Client: The target is a sigma factor from Pediococcus, possibly just one domain of it: MKNVKSRMVKRAIHGDQQAFAQLILAQTEYLTRTGYLYLSREVDVQDAISETTLIAFHSISQLQKPELFRTWLTKILIRQCYKRYEEKAYEEYDVTKLAKLPSSLVGATVDEKLDLLGGIKTTE

The starting minibinder is: MFEDMERTTSDAKRVLELFLDDKISKAETEKKVGELQRRFGEAERTVAAQLAARAGAPGAEELLQEFKKNIAKFNFLMILHSIALSN

Structure prediction before any mutation:
Amino acid sequence: MKNVKSRMVKRAIHGDQQAFAQLILAQTEYLTRTGYLYLSREVDVQDAISETTLIAFHSISQLQKPELFRTWLTKILIRQCYKRYEEKAYEEYDVTKLAKLPSSLVGATVDEKLDLLGGIKTTE
Amino acid sequence: MFEDMERTTSDAKRVLELFLDDKISKAETEKKVGELQRRFGEAERTVAAQLAARAGAPGAEELLQEFKKNIAKFNFLMILHSIALSN
């Protein structure tokens, strides 16, 4: 009823990992739409949502007002979108000068799997 | 081209929903997730081969972005499964 959502958030705050997963799953469409306000490619939106999920998982015990869950989660997402926007801006105009410096060891992501497309499709 | 990756991702979401609704056990969920990961890997390899065959052709870049999207969607669901199953 009116308290069902708040009760599930309280359970997640207190370490109920199934409640946390259910909350995030229920927010997926909202998070996707919100991510598109800041990012143009769906893969970037999905990556931002994944990072937001991990950050939220580790910090939800610090949420003091369960009714603020969506606002709190949205703020984390926006921060992750902004980080990715900065990365894209850096890539776009840095191509002429910095040429993708060999700092590619940072971030084992979807992009790393795709970089292995030609040589390592045997591992996953 | 991407139907098998998309179907496997849809199945991963359904399995998670069933587990969260207490309709399947943790052990059954773990078994299904293992199967889904194998299925996704097979589908991924098939699409990767098709993309390699089309390198440089018109439309290849759009297909590459779709491939990356499908991987990211499945990985998100695997993160949620891992969280839900950890305790």

Consultant: All structures and binding effects discussed here are computed predictions, not experimental measurements.

Client: The first trial edits the binder from F to T at position 19, K to I at position 68 and F to N at position 76. What happens?

Consultant: Predicted binding is reduced, and the binder has no reliable placement. In the starting design, our template, F19 lies against target Q18, K68 against target V43, and F76 against target I24 and I49. Losing aromatic cover over those isoleucines is a plausible cost, though the edits cannot be separated.

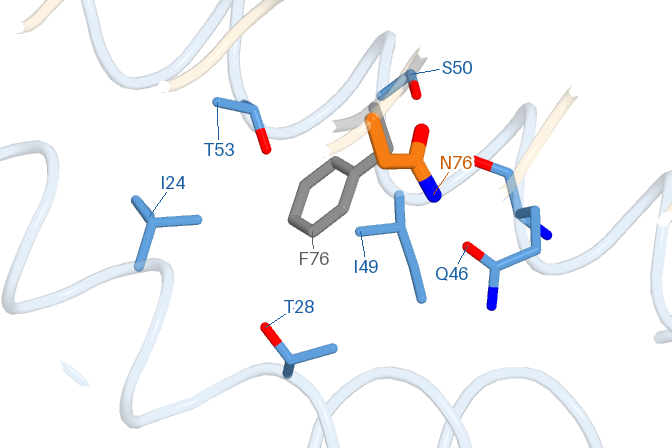
F to N at position 76 near target I24, I49 and their neighbors, with the old side chain gray, the new one orange and target residues blue. Dashes in these pictures mark polar contacts in a single prediction; only those that persist from model to model count as bonds in the text.

Client: What about K to E at position 13 with R to I at position 45?

Consultant: The variant is less likely to bind, by the model, and its position is uncertain. Binder K13 only grazes target L25, and binder R45 has no lasting partner, so the contacts explain little.

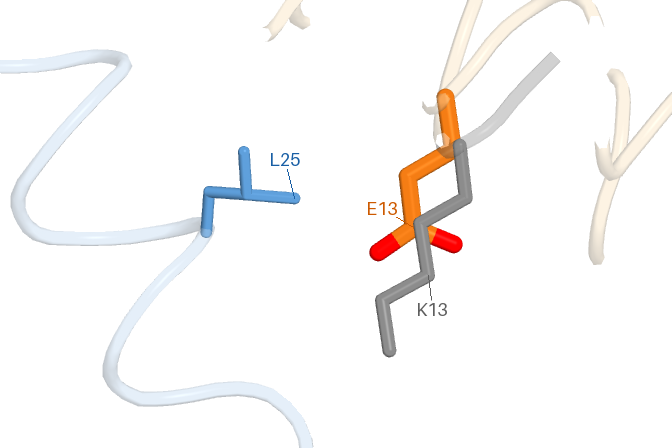
K to E at position 13, beside target L25.

Client: And A to E at position 57?

Consultant: Predicted binding is improved, and this becomes the template. The binder shifts on the target, but neither side chain at this loop position makes steady contact, so the gain has no evident interface explanation.

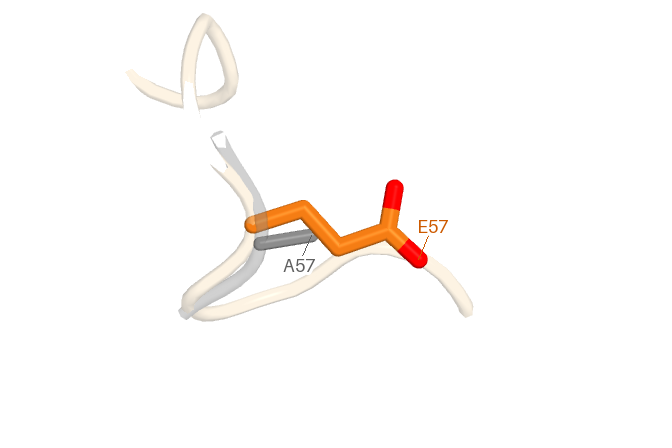
A to E at position 57, with no target residue close enough to draw.

Client: How does F to Y at position 19 fare?

Consultant: Predicted binding is weaker, with no dependable docking arrangement, so F stays. The ring in the binder's first helix rests on target Q18. Tyrosine adds only a hydroxyl, which suggests that this spot accommodates a polar ring tip poorly.

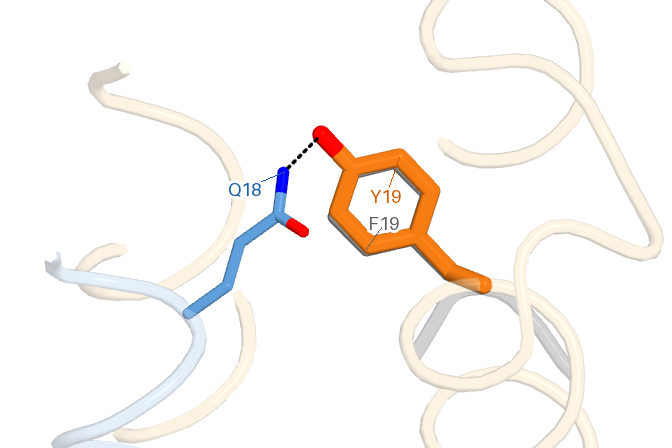
F to Y at position 19, beside target Q18.

Client: Next come A to V at position 72, K to L at position 73 and L to H at position 77.

Consultant: These are predicted to destabilize the complex, leaving its geometry unresolved, and are dropped. Binder K73 forms a salt bridge with target E42, which leucine cannot do. Binder A72 sits lightly against target V43, Q46, D47 and S50, where valine might be crowded, while binder L77 brushes target L25. Any of the edits could contribute.

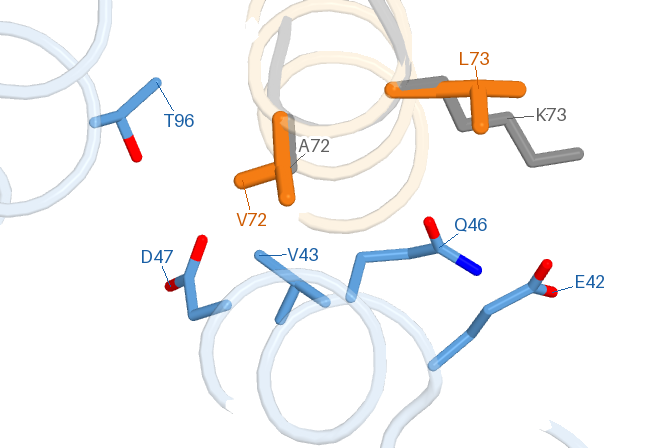
A to V at position 72 and K to L at position 73, with target E42, V43, Q46, D47 and T96.

Client: What about D to N at position 22 with K to R at position 73?

Consultant: Predicted binding is essentially unchanged, so the template stands. Despite a shift in pose, arginine retains lysine's salt bridge to target E42 and its contact with target Q46, as suits another long, positive side chain. Binder position 22 has no steady partner either way.

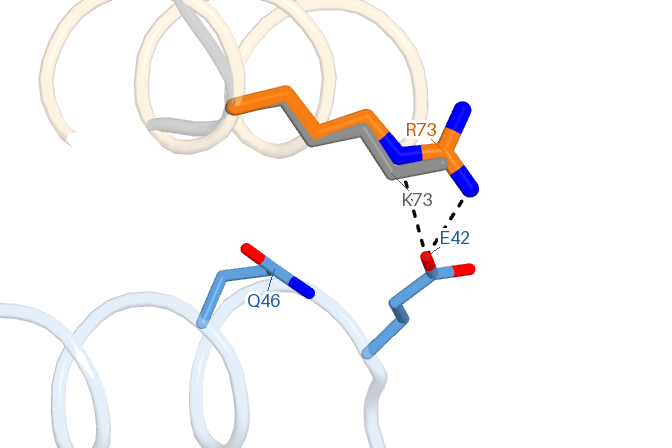
K to R at position 73, with target E42 and Q46.

Client: And N to G at position 75, I to K at position 79 and S to N at position 86?

Consultant: Predicted binding is much weaker, and no trustworthy placement emerges. Binder I79 covers target L54, a nonpolar neighbor ill suited to lysine. Binder N75 has no steady contact, but glycine could loosen its helix, and replacing binder S86 may disturb the hydrogen bond to target Q17 seen at the start. None is kept.

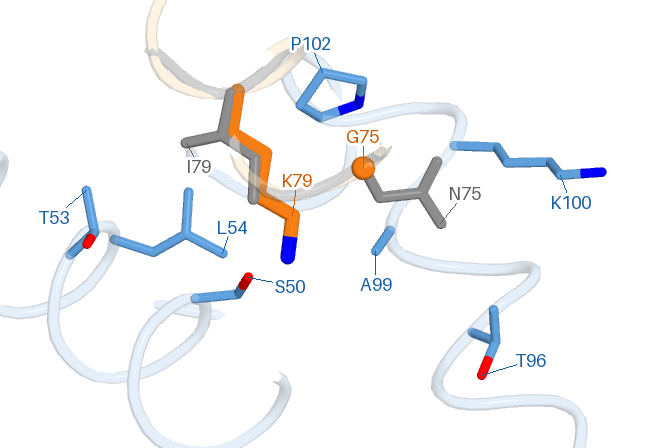
I to K at position 79 and N to G at position 75, with target S50, T53, L54 and other nearby residues.

Client: What follows from K to R at position 13, Q to E at position 65 and K to R at position 73?

Consultant: The model makes this variant more likely to bind, and all three edits enter the template. At binder position 65, a hydrogen bond to target R41 becomes a salt bridge. Binder R13 still touches target L25, and binder R73 still pairs with target E42, though it leaves Q46.

The new charge pair is the likeliest contributor, but it is not isolated. The pose also shifts, moving binder I83 off target Q17 and bringing binder K68 near the like charge of target R41.

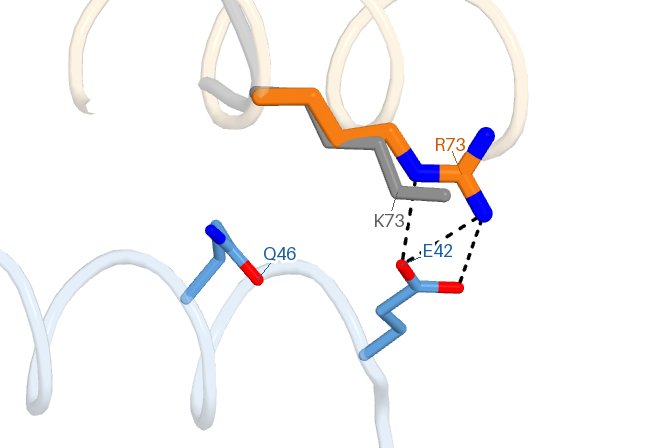
K to R at position 73, near target E42 and Q46.

Client: Then E to D at position 44, L to T at position 64 and K to D at position 69?

Consultant: Predicted binding is sharply reduced, so these are set aside. Binder K69 forms a salt bridge with target E42, which aspartate would repel. The binder adopts a different pose, with its D69 hydrogen bonding to target Y90. Charge reversal is a reasonable suspect, although the other edits, neither in steady contact, might affect the fold.

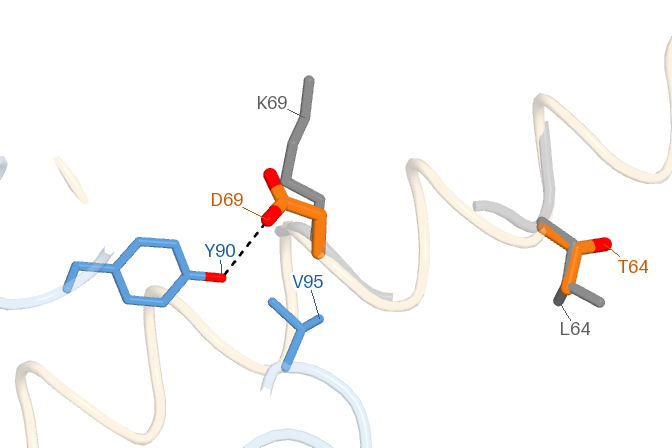
K to D at position 69 and L to T at position 64, with target Y90 and V95.

Client: How about D to E at position 21, R to E at position 39 and G to A at position 41?

Consultant: Together they are predicted to stabilize the complex, and they are carried forward. The pose shifts and binder position 21 loses a faint touch with target Q22, but none of the new side chains engages the target steadily. Alanine may firm up the binder's second helix; the contacts themselves offer no explanation.

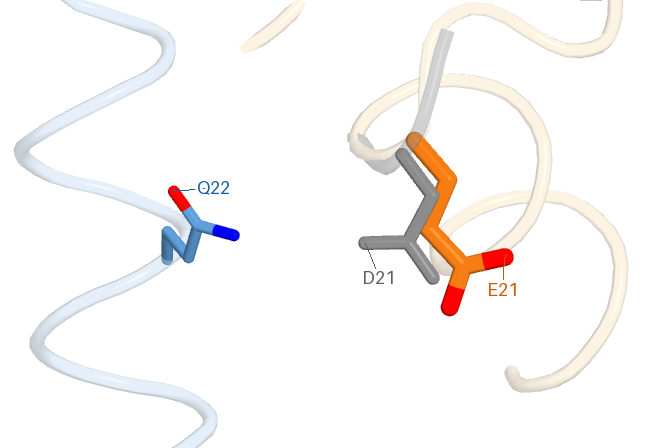
D to E at position 21, near target Q22.

Client: And D to N at position 22 with K to Q at position 68?

Consultant: Predicted binding is much stronger, giving a new template. Binder Q68 keeps the contact with target V43 without putting a positive charge beside target R41. Binder position 22 loses a glancing contact with target Q18, and binder K69 leaves target V43. Since N22 appeared earlier in a neutral trial, relief of repulsion at position 68 is the likelier cause, though it is not tested alone.

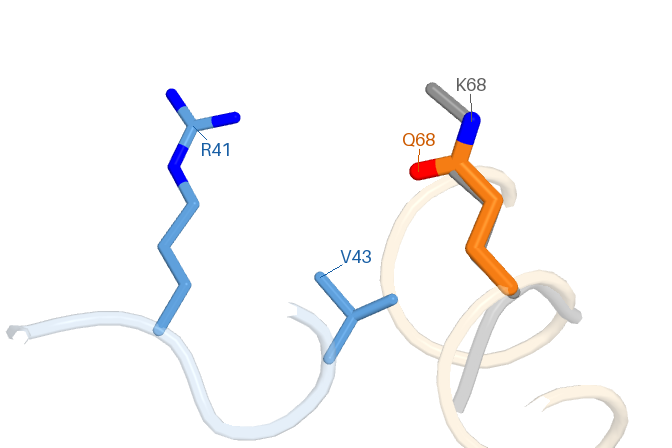
K to Q at position 68, with target R41 and V43.

Client: What does R to H at position 73 do?

Consultant: Predicted binding stays about level, and R is retained. Histidine replaces the salt bridge to target E42 with hydrogen bonds to E42 and Q46, and like the template's arginine it rests against Q46. Binder K69 also loses its bridge to E42. Well-placed hydrogen bonds can apparently stand in for charge pairing here.

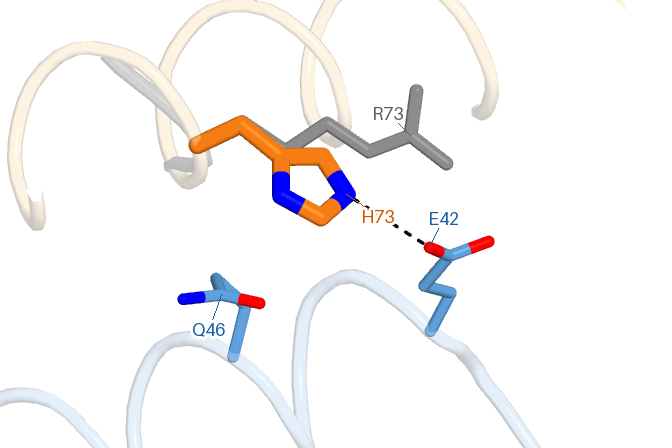
R to H at position 73, with target E42 and Q46.

Client: Next are E to K at position 65, K to N at position 69 and I to V at position 83.

Consultant: This combination is less likely to bind, by the model, and is not kept. Binder position 65 loses target R41. Binder N69 trades a salt bridge for hydrogen bonds to target E42 and the backbone of target V43. The smaller binder V83 retains target F20 and F57 but misses Q17, which I83 reaches in this template. The shifted pose also puts binder E66 near target E42, so several costs may add up.

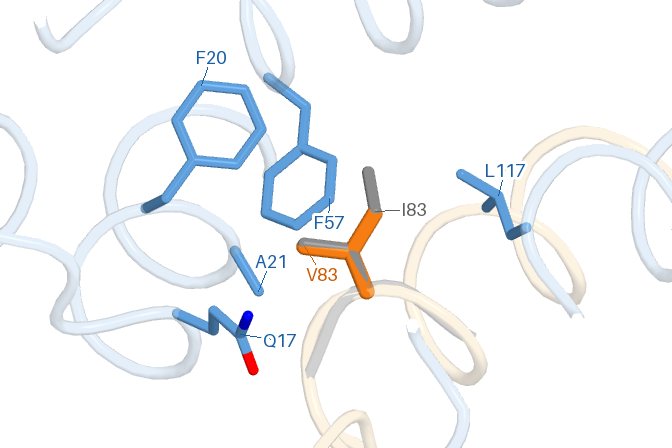
I to V at position 83, with target Q17, F20, A21, F57 and L117.

Client: What about I to K at position 79 alone?

Consultant: Predicted binding falls steeply, so I stays. Isoleucine lies against target S50 and L54, whereas lysine hydrogen bonds to S50 and loses L54. Even an added hydrogen bond from binder Q68 to target R41 does not compensate, suggesting that nonpolar cover of L54 matters more.

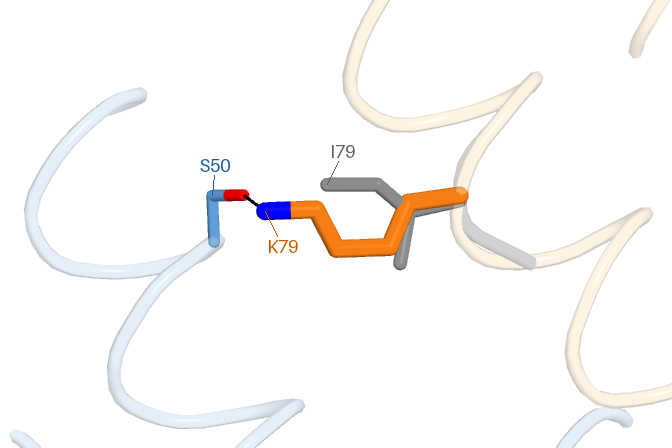
I to K at position 79, beside target S50.

Client: And E to Y at position 65 with L to F at position 80?

Consultant: The pair is predicted to destabilize the complex greatly, with no credible pose, and is discarded. Tyrosine cannot reproduce the salt bridge to target R41. Binder L80 nestles against target I24 and L25, where a rigid ring may fit badly despite being hydrophobic.

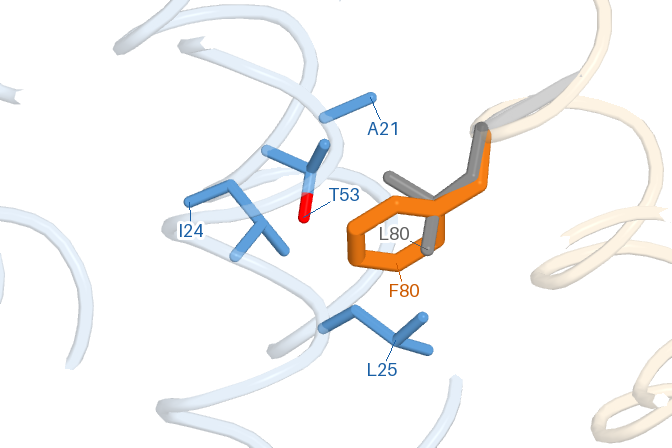
L to F at position 80, with target A21, I24, L25 and T53.

Client: How about L to W at position 20, R to Y at position 73 and A to N at position 84?

Consultant: Predicted binding is far weaker, and the template holds. Binder W20 adds target A21 and L25 to leucine's partners, Q18 and Q22. Binder F76 gains target L25 and binder L80 gains target A21, but binder L16 loses L25. Binder Y73 gives up target E42, while binder N84, like alanine, only skims target Q17, Q18 and A21. Extra contact may not offset lost polar pairing or crowding.

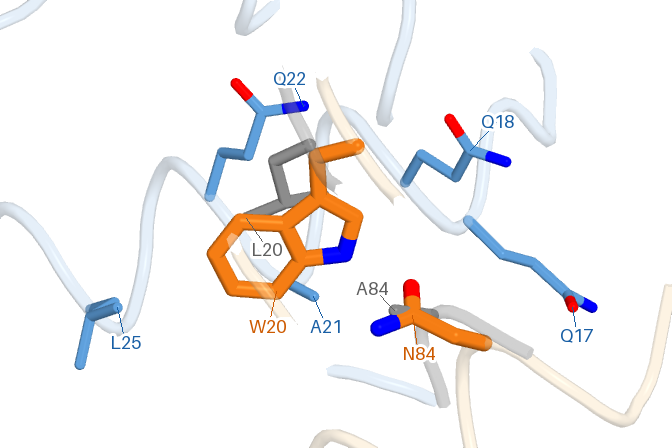
L to W at position 20 and A to N at position 84, with target Q17, Q18, A21, Q22 and L25.

Client: What happens with I to K at position 83?

Consultant: The variant is far less likely to bind, by the model, and has no settled placement, so I is retained. Isoleucine sits against target Q17 and the aromatic F20 and F57. A charged group is probably costly to bury there.

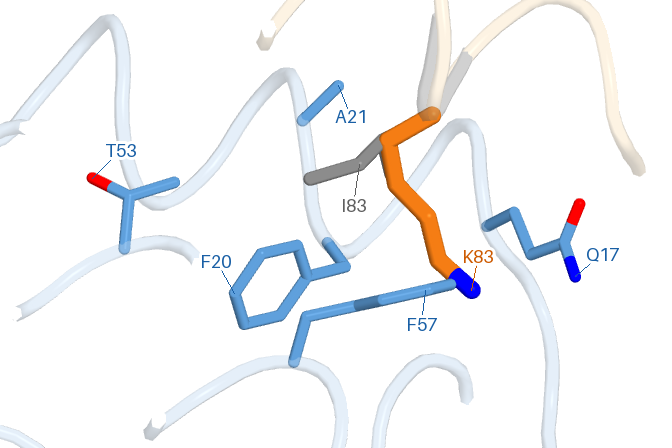
I to K at position 83, with target Q17, F20, A21, T53 and F57.

Client: And A to L at position 84?

Consultant: Predicted binding is greatly reduced, so A remains. Alanine just brushes target Q17, Q18 and A21, while leucine presses against Q18 and A21. As asparagine also appeared in a poor variant, I infer that the binder needs a small residue here to sit close.

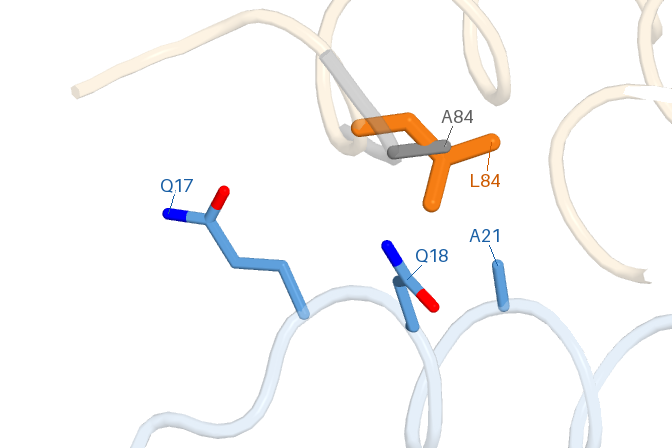
A to L at position 84, with target Q17, Q18 and A21.

Client: What about F to S at position 19, E to W at position 65 and I to N at position 79?

Consultant: These are predicted to destabilize the complex severely and are not adopted. Binder S19 loses target Q18, binder W65 touches target R41 without a salt bridge, and binder N79 meets target L54 with a polar group while leaving S50. Binder K69 gains target V43, but binder A72 loses target Q46. The individual effects cannot be untangled.

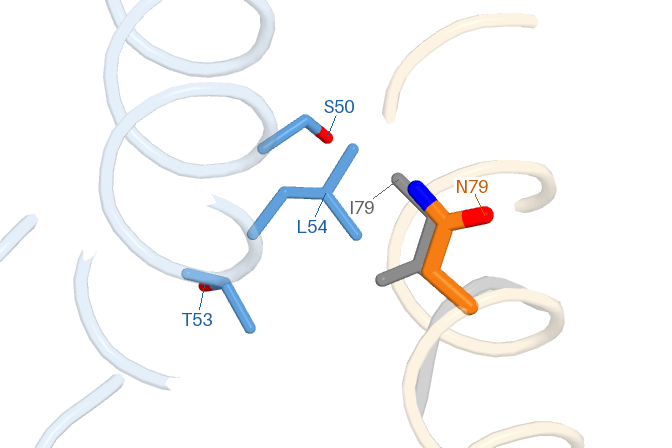
I to N at position 79, with target S50, T53 and L54.

Client: Which design comes out best overall?

Consultant: The template from the eleventh trial, with a confidently modelled interface and much stronger predicted binding than the start: MFEDMERTTSDARRVLELFLENKISKAETEKKVGELQREFAEAERTVAAQLAARAGEPGAEELLEEFQKNIARFNFLMILHSIALSN

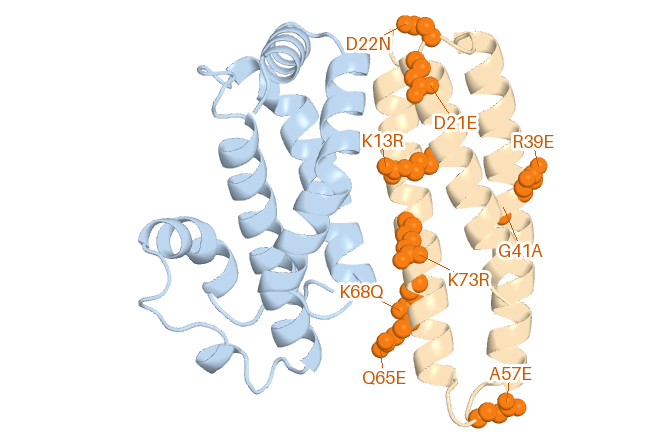
The whole final complex, with the target pale blue, the binder pale orange and side chains that differ from the start as orange spheres.

Client: So what does this target want from a binder?

Consultant: The predictions favor a nonpolar face on the binder's third helix: F76 against target I24 and I49, I79 against L54, L80 against I24 and L25, and I83 against F20 and F57. The binder's first helix adds R13 and L16 at target L25, F19 at Q18, and L20 at Q18 and Q22.

Beside that face, they favor complementary polar groups: binder E65 opposite target R41, neutral binder Q68 over target V43, and binder K69 and R73 opposite target E42. Lysine or histidine also appears workable at binder position 73.

The clearest things to avoid, from single edits, are lysine at binder position 79 or 83, leucine in place of the small A84, and tyrosine in place of F19. Combined edits suggest, less firmly, avoiding like charges near target R41 and E42, and larger rings at binder positions 20 and 80.